# Recognition of phosphoglycerate mutase by a nanobody

The target is phosphoglycerate mutase from Cyanophyceae: MGQTVWIARHGIRLDFVNPAWLKTAERFYDSPLSVDGFKQAQALGRYLKGKEVVHIFCSPFLRTVQTAHCIAEILDLQVKVESGLSEFLFPLWLPPGAEEFSIEKLAVLFPRIDQKYTSFVRAKYPEITLQQIRERAGNTADNLVKHFSETILIVGHEASVVGAVQGLVNQVPSLNASKLCCLFKVVQSDLEWNLENHDYTPNPEGDSSHLPLTYYRNHLKRRLQTIWD

The starting nanobody, numbered sequentially rather than by an antibody scheme: DVQLVESGGGLVQPGGSLRLSCAASGFTLSDYDMGWFRQAPGKEREFIGAISWHTDFIFYAISEKGRFTISRDNSKNTLYLQMNSLRPEDTAVYYCAKDNWTLDRDDPGFAYWGQGTLVTVSS

This is the structural model for those sequences.
Amino acid sequence: MGQTVWIARHGIRLDFVNPAWLKTAERFYDSPLSVDGFKQAQALGRYLKGKEVVHIFCSPFLRTVQTAHCIAEILDLQVKVESGLSEFLFPLWLPPGAEEFSIEKLAVLFPRIDQKYTSFVRAKYPEITLQQIRERAGNTADNLVKHFSETILIVGHEASVVGAVQGLVNQVPSLNASKLCCLFKVVQSDLEWNLENHDYTPNPEGDSSHLPLTYYRNHLKRRLQTIWD
Amino acid sequence: DVQLVESGGGLVQPGGSLRLSCAASGFTLSDYDMGWFRQAPGKEREFIGAISWHTDFIFYAISEKGRFTISRDNSKNTLYLQMNSLRPEDTAVYYCAKDNWTLDRDDPGFAYWGQGTLVTVSS
Repeated sequence: MGQTVWIARHGIRLDFVNPAWLKTAERFYDSPLSVDGFKQAQALGRYLKGKEVVHIFCSPFLRTVQTAHCIAEILDLQVKVESGLSEFLFPLWLPPGAEEFSIEKLAVLFPRIDQKYTSFVRAKYPEITLQQIRERAGNTADNLVKHFSETILIVGHEASVVGAVQGLVNQVPSLNASKLCCLFKVVQSDLEWNLENHDYTPNPEGDSSHLPLTYYRNHLKRRLQTIWD
Repeated sequence: DVQLVESGGGLVQPGGSLRLSCAASGFTLSDYDMGWFRQAPGKEREFIGAISWHTDFIFYAISEKGRFTISRDNSKNTLYLQMNSLRPEDTAVYYCAKDNWTLDRDDPGFAYWGQGTLVTVSS
């Protein structure tokens, strides 16, 4: 009986549905979930109930911690914050220091965080190519399955989710992780990892993410410019 | 079809200057983050810097005393790299690149590359 690894992207981001949030937020690159994003996380938690998940790992970014914590509340589990699952540390989207986090500060807001867990992989700023983040996330997934033999859930970002799948499954065709809170299932059988055709996406009636690209990008770039000066 | 054509490379003595151009076609250059990279013989491709779409913000990864300057001319759909005080270690093939970011992704990356222009700095 082989291991099952569930790999999910975070729920709908607040800054995608309300870019005005970017104007005043201190950590504008670290958006929380939207209301519909929380609904997606809760639906994903209900779906995973009874799937025998034992460990939950997430990126240190707020939206992934919130997604994982919602699921952990439903499953009655702790959350292990893993730096190796971090967002793409691209200089035109994230400033230096975006990869830094305090487990102690997160645990004040998120009581289910396992403060004894130490990341296997350290995300290092900057990252310039998609291959860099995909290799980092793949190495992270490989470390997780080597050290945890039970069913696990990984909560990450678009590129780190793809990288995690690619790190476990050697011959994966192009993956589409563009849907918020999308879920992949990877199963080990005969010492080989296989991606099952699992296309679950909770809360299909969530907030619109069709705001004009230029509107969102202009707000983000204005905030980044204040840091790059 | 997306195309990026670098030009302006050549042989230059140490301390000299060159201005590289990247002519873009098939897209409006100012709608995307644009970057410059270089690859010295036997080395991995190195990020030089990038200019943010629709802003004058430029991030430099290898800014040594401001020797390199990125700019663009939207009327010519062209990206530039001004290189001053050139050194032998600046010898490389220089590439411009276009990002691939779309609305439905939070996963950027430089996906479209030119063929490069060779810069040789030697005495």

No binding has been measured; all structures and outcomes here are computed predictions.

## CDR1 and CDR2 near target Lys221

Round 1 tests Ser52Ala in the binder's CDR2. The predicted verdict is neutral, and the starting design remains the parent sequence. Serine hydrogen-bonds to Lys221 on a target helix, whereas alanine simply rests against it, which suggests that the hydroxyl is dispensable.

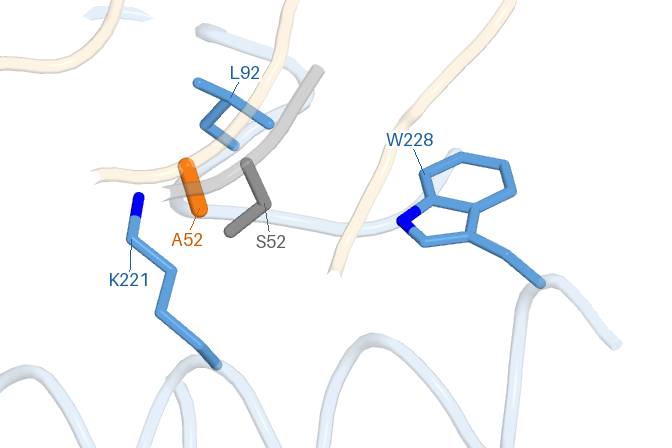
Ser52Ala beside target Leu92, Lys221 and Trp228, with the old side chain gray, the new one orange and target residues blue. Only one of the repeated predictions is pictured each time, with dashes for its possible hydrogen bonds; a bond that most other predictions lack is treated as absent in the text.

In the event of Asp33Glu, round 2, affinity is expected to decrease. In the parent sequence, this CDR1 aspartate touches target Leu92 and forms a salt bridge with Lys221. Glutamate keeps the charge, so its extra length may be the difficulty, but the variant has no reliable pose to inspect.

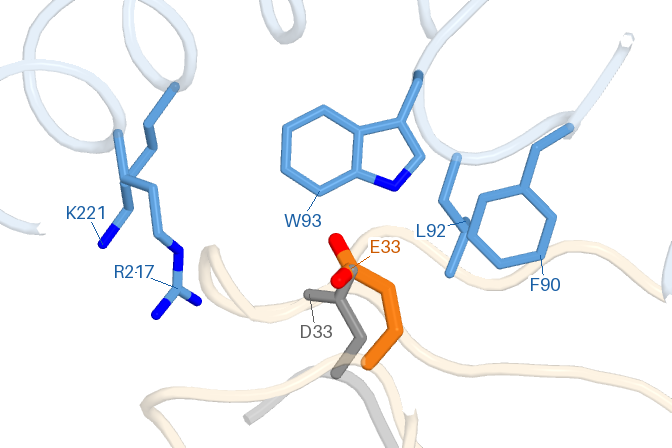
Asp33Glu with target Leu92, Trp93 and Lys221.

In round 3, Ser52Lys/Trp53Phe/Asp106Leu seems unfavorable to predicted binding, and the variant cannot be placed confidently. Binder Trp53 normally lies against target Arg217 and Lys221, while Asp106 in CDR3 pairs with target Arg9 and Arg13 and hydrogen-bonds to His10. Leucine cannot make those polar contacts, and Lys52 would bring like charge toward target Lys221, but the effects cannot be separated.

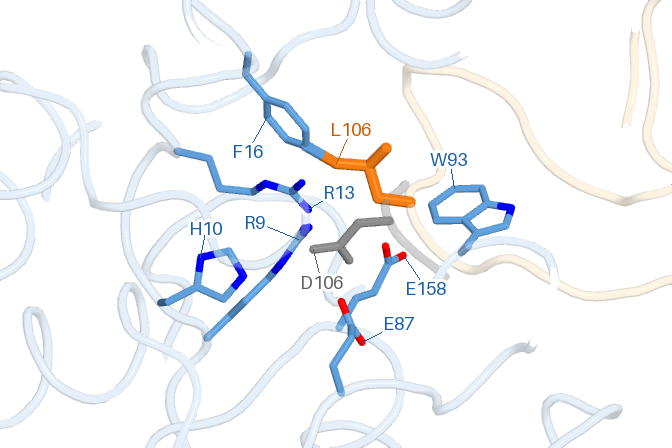
Asp106Leu among target Arg9, His10, Arg13 and Glu158.

## CDR2, CDR3 and the target loop from Glu87 to Leu94

If Thr55Ser/Asp107Val is engineered into the binder, as in round 4, the target is predicted to find it a much tighter partner. This variant becomes the parent sequence. Binder Asp107 lies against target Leu130 and Glu158, close to the latter's negative charge. Valine instead nestles among target Glu87, Phe88, Phe90, Trp93 and Leu94.

Exchanging repulsion for largely hydrophobic packing plausibly explains the gain, although Ser55 also makes a new contact, with target Gln225, and neither mutation is tested alone. Elsewhere, binder Asp31 pairs with target Arg217, and binder Asp33 trades its salt bridge for a hydrogen bond to target Trp93.

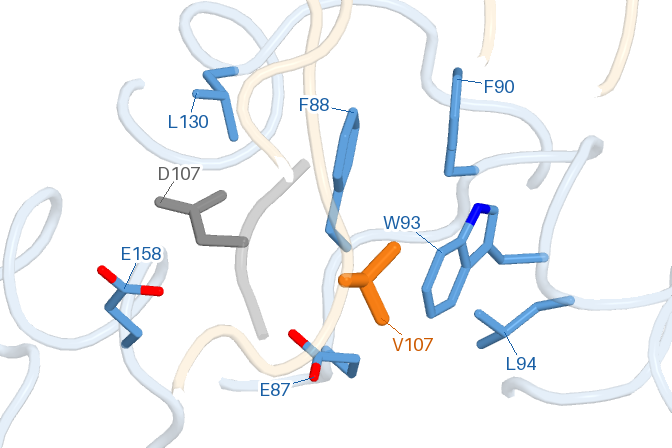
Asp107Val with target Phe88, Phe90, Trp93, Leu130 and Glu158.

The takeaway for Ser52Tyr, round 5, is that predicted binding deteriorates sharply. Serine now only grazes target Leu92. Tyrosine hydrogen-bonds to that residue's backbone and reaches target Lys221, but the pose shifts, and binder Asp31 and Asp33 lose their new interactions. Since alanine is tolerated in round 1, bulk is the likely problem.

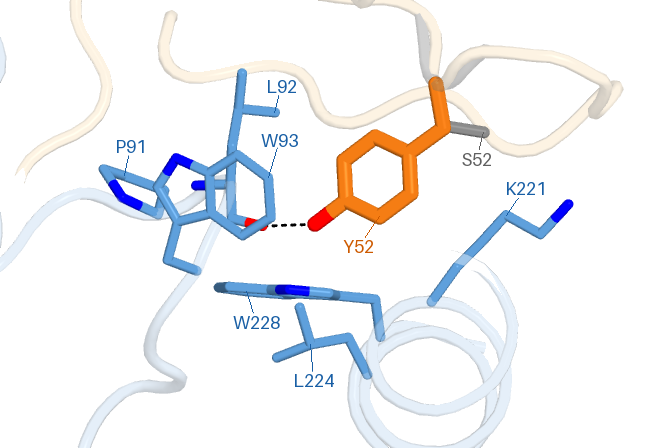
Ser52Tyr near target Leu92, Trp93 and Lys221, with the old binder overlaid on the new pose.

Given Trp53Tyr/Phe57Leu/Arg105Asn in round 6, the nanobody is expected to bind far worse. No dependable pose emerges. In the parent sequence, Trp53 lies along target Arg217, Lys221 and Leu224, Phe57 meets target Leu92 and Trp228, and Arg105 pairs with target Glu158. Reduced packing and the missing charge could both contribute.

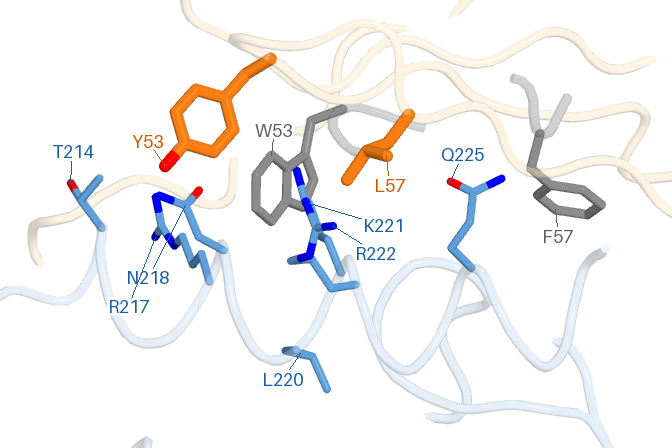
Trp53Tyr and Phe57Leu with target Arg217, Lys221 and Gln225.

Round 7 tests Asp33Glu/Arg105Tyr/Val107Ile. The predicted verdict is a large loss, with the binder's placement uncertain. Asp33Glu is already unfavorable alone in the starting design, tyrosine cannot form the salt bridge to target Glu158, and isoleucine may crowd the aromatic loop. The share of each is unknown.

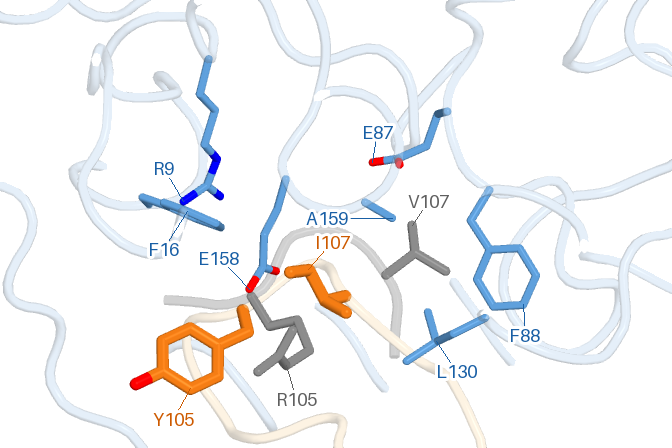
Val107Ile and Arg105Tyr, overlaid on the earlier pose, with target Glu87, Phe88 and Glu158.

## Rings facing target Phe90, Leu92 and Trp93

In the event of Trp101Ala, round 8, computed affinity falls steeply. This CDR3 tryptophan lies against target Trp93 and Arg217, linking the loop to the helix, while alanine scarcely reaches Arg217. The single mutation shows that the side chain matters in the model, probably because its broad indole fills space that a methyl group leaves empty.

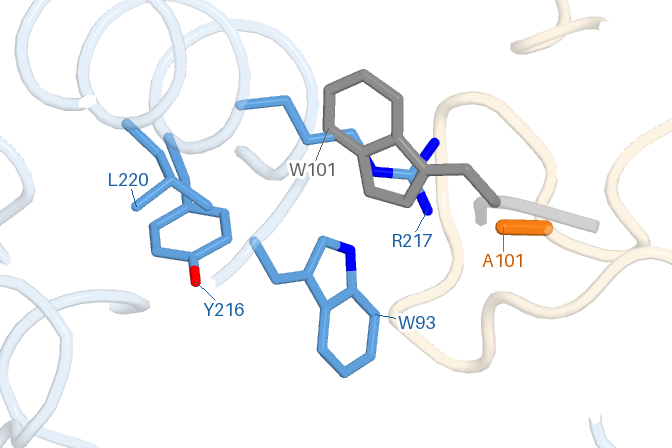
Trp101Ala with target Trp93, Tyr216, Arg217 and Leu220.

Placed in the parent sequence in round 9, Arg105Tyr/Phe110Gln seems strongly unfavorable to modelled binding. The variant has no convincing pose. It gives up both the charge that pairs with target Glu158 and the ring that meets target Phe90, and either loss could be responsible.

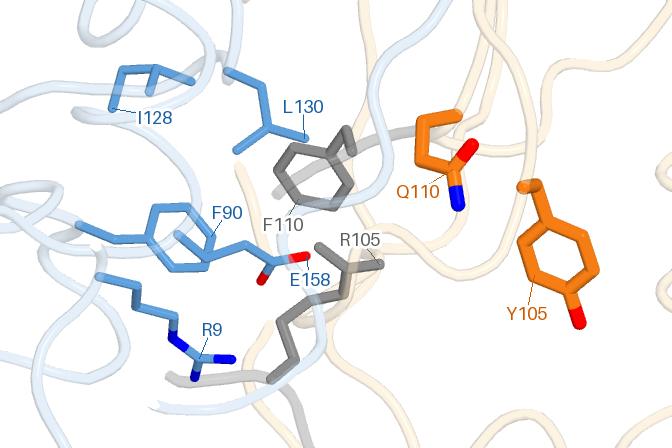
Arg105Tyr/Phe110Gln, overlaid on the earlier pose, with target Phe90, Ile128 and Glu158.

With Trp53Val/Phe57Trp/Pro108Gln engineered in for round 10, the target is predicted to find the nanobody a much looser partner. Val53 only brushes the helix that tryptophan covers, and Gln108 loses proline's contacts with target Phe90 and Trp93. Trp57 keeps target Leu92 but exchanges Trp228 for Gln225. Thinner nonpolar packing overall is a reasonable explanation.

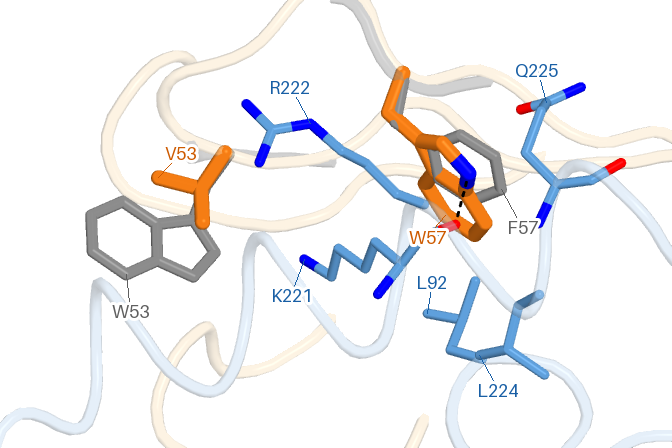
Phe57Trp and Trp53Val near target Leu92, Lys221 and Gln225, with the old binder overlaid on the new pose.

For Phe57Tyr in round 11, the takeaway is that predicted binding improves, and the mutation joins the parent sequence. Both rings contact target Leu92 and Trp228. The hydroxyl has no evident partner, and although binder Asp104 gains a contact with target Leu180, the contacts do not clearly explain the improvement.

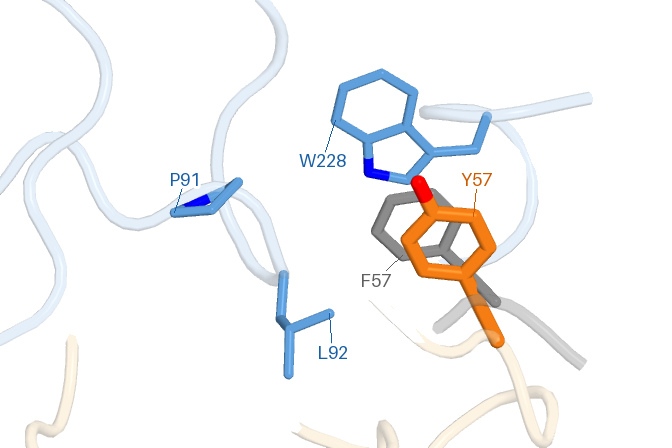
Phe57Tyr beside target Pro91, Leu92 and Trp228.

If the binder is given Asp33Tyr/Ser55Thr, as in round 12, it is expected to bind much worse. Tyr33 lies against target Phe90, Leu92 and Trp93, replacing the hydrogen bond to Trp93 with one to the Leu92 backbone. Binder His54 loses its own bond to that backbone, which suggests competition. Thr55 makes fuller contact with target Gln225, and its contribution is unresolved.

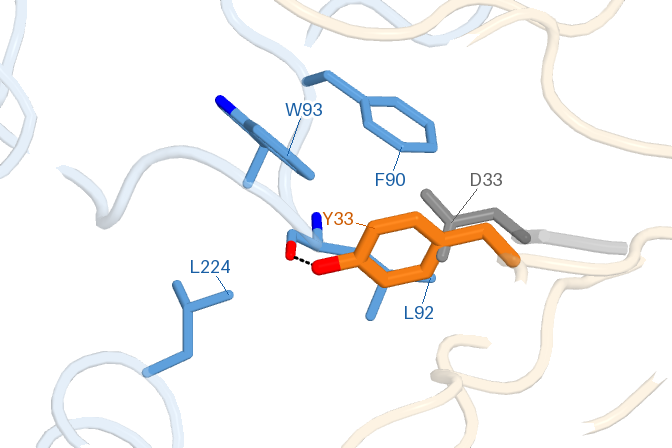
Asp33Tyr with target Phe90, Leu92 and Trp93.

Round 13 tests Phe110Pro. The predicted verdict is a large loss, and no trustworthy pose is found. Proline removes the aromatic contact with target Phe90 and constrains the CDR3 backbone, so either packing or loop shape may suffer.

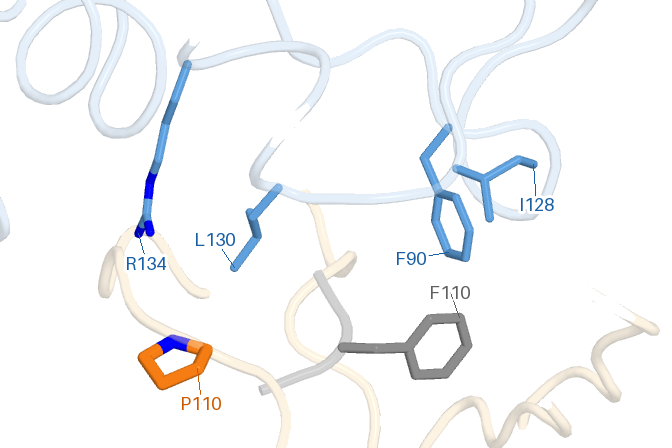
Phe110Pro, overlaid on the earlier pose, with target Phe90, Ile128 and Leu130.

## Around target Leu92 and the neighboring helix

In the event of His54Tyr/Asp104Gly/Ala111Glu, round 14, affinity is expected to increase, and all three mutations enter the parent sequence. Tyr54 retains histidine's hydrogen bond to the target Leu92 backbone and its contacts with Lys221, Leu224 and Gln225, while adding packing against Leu92. Gly104 keeps a backbone hydrogen bond to target Arg9 but releases Leu180 and Ser208, and Glu111 has no stable partner. The larger ring at 54 is an appealing explanation, though it is never isolated.

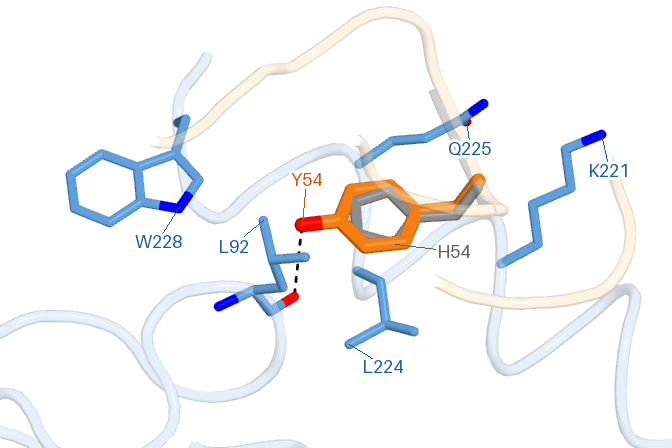
His54Tyr among target Leu92, Lys221, Leu224 and Gln225.

In round 15, Asp33Tyr alone seems unfavorable to predicted binding and is not kept. The ring again spreads over target Phe90, Leu92 and Trp93 at the expense of aspartate's hydrogen bond to Trp93. Binder Ser52 loses touch with target Leu92, and binder Trp53 with target Trp93 and Leu220, so the added bulk may displace useful neighbors.

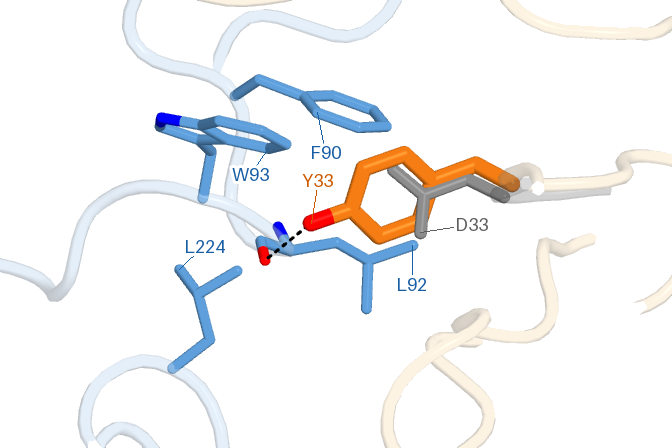
Asp33Tyr beside target Phe90, Leu92, Trp93 and Leu224.

## The interface as a whole

The best design in the series comes from round 14 and carries His54Tyr/Thr55Ser/Phe57Tyr/Asp104Gly/Asp107Val/Ala111Glu. It has a confidently modelled interface and is predicted to bind far better than the start.

Its sequence is: DVQLVESGGGLVQPGGSLRLSCAASGFTLSDYDMGWFRQAPGKEREFIGAISWYSDYIFYAISEKGRFTISRDNSKNTLYLQMNSLRPEDTAVYYCAKDNWTLGRDVPGFEYWGQGTLVTVSS

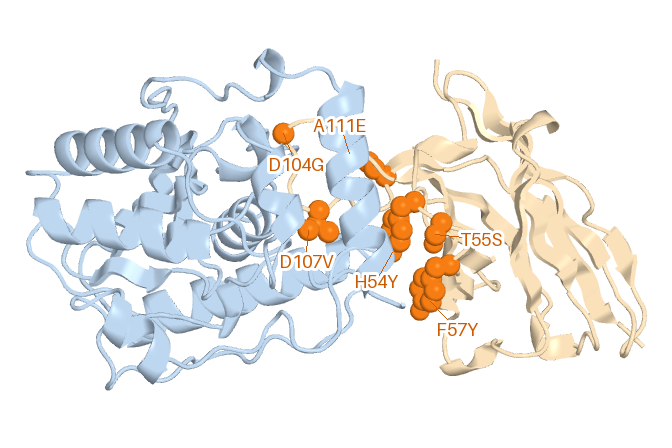
The final complex, with the target pale blue, the binder pale orange and side chains that differ from the start as orange spheres.

The predictions favor a binder that covers the target loop around Phe90 and Trp93 with nonpolar side chains: tryptophan at 101, valine at 107, proline at 108 and phenylalanine at 110. In CDR2, they favor Trp53, Tyr54 and Tyr57 against that loop and the target stretch from Arg217 to Trp228. Framework Phe37 and Phe47, never varied, cover target Ile128.

Charge is favored where it is complemented, with binder Arg105 facing target Glu158 and binder Asp106 facing target Arg9, Arg13 and Arg63. Of these preferences, those at 57, 101 and 110 rest on single mutations, and the others are inferred from combinations and contacts.

The predictions disfavor stripping away the interface rings or paired charges, and probably an acid at binder position 107. They also favor keeping position 52 small and position 33 an aspartate, since larger side chains there fare worse even when they make new contacts of their own.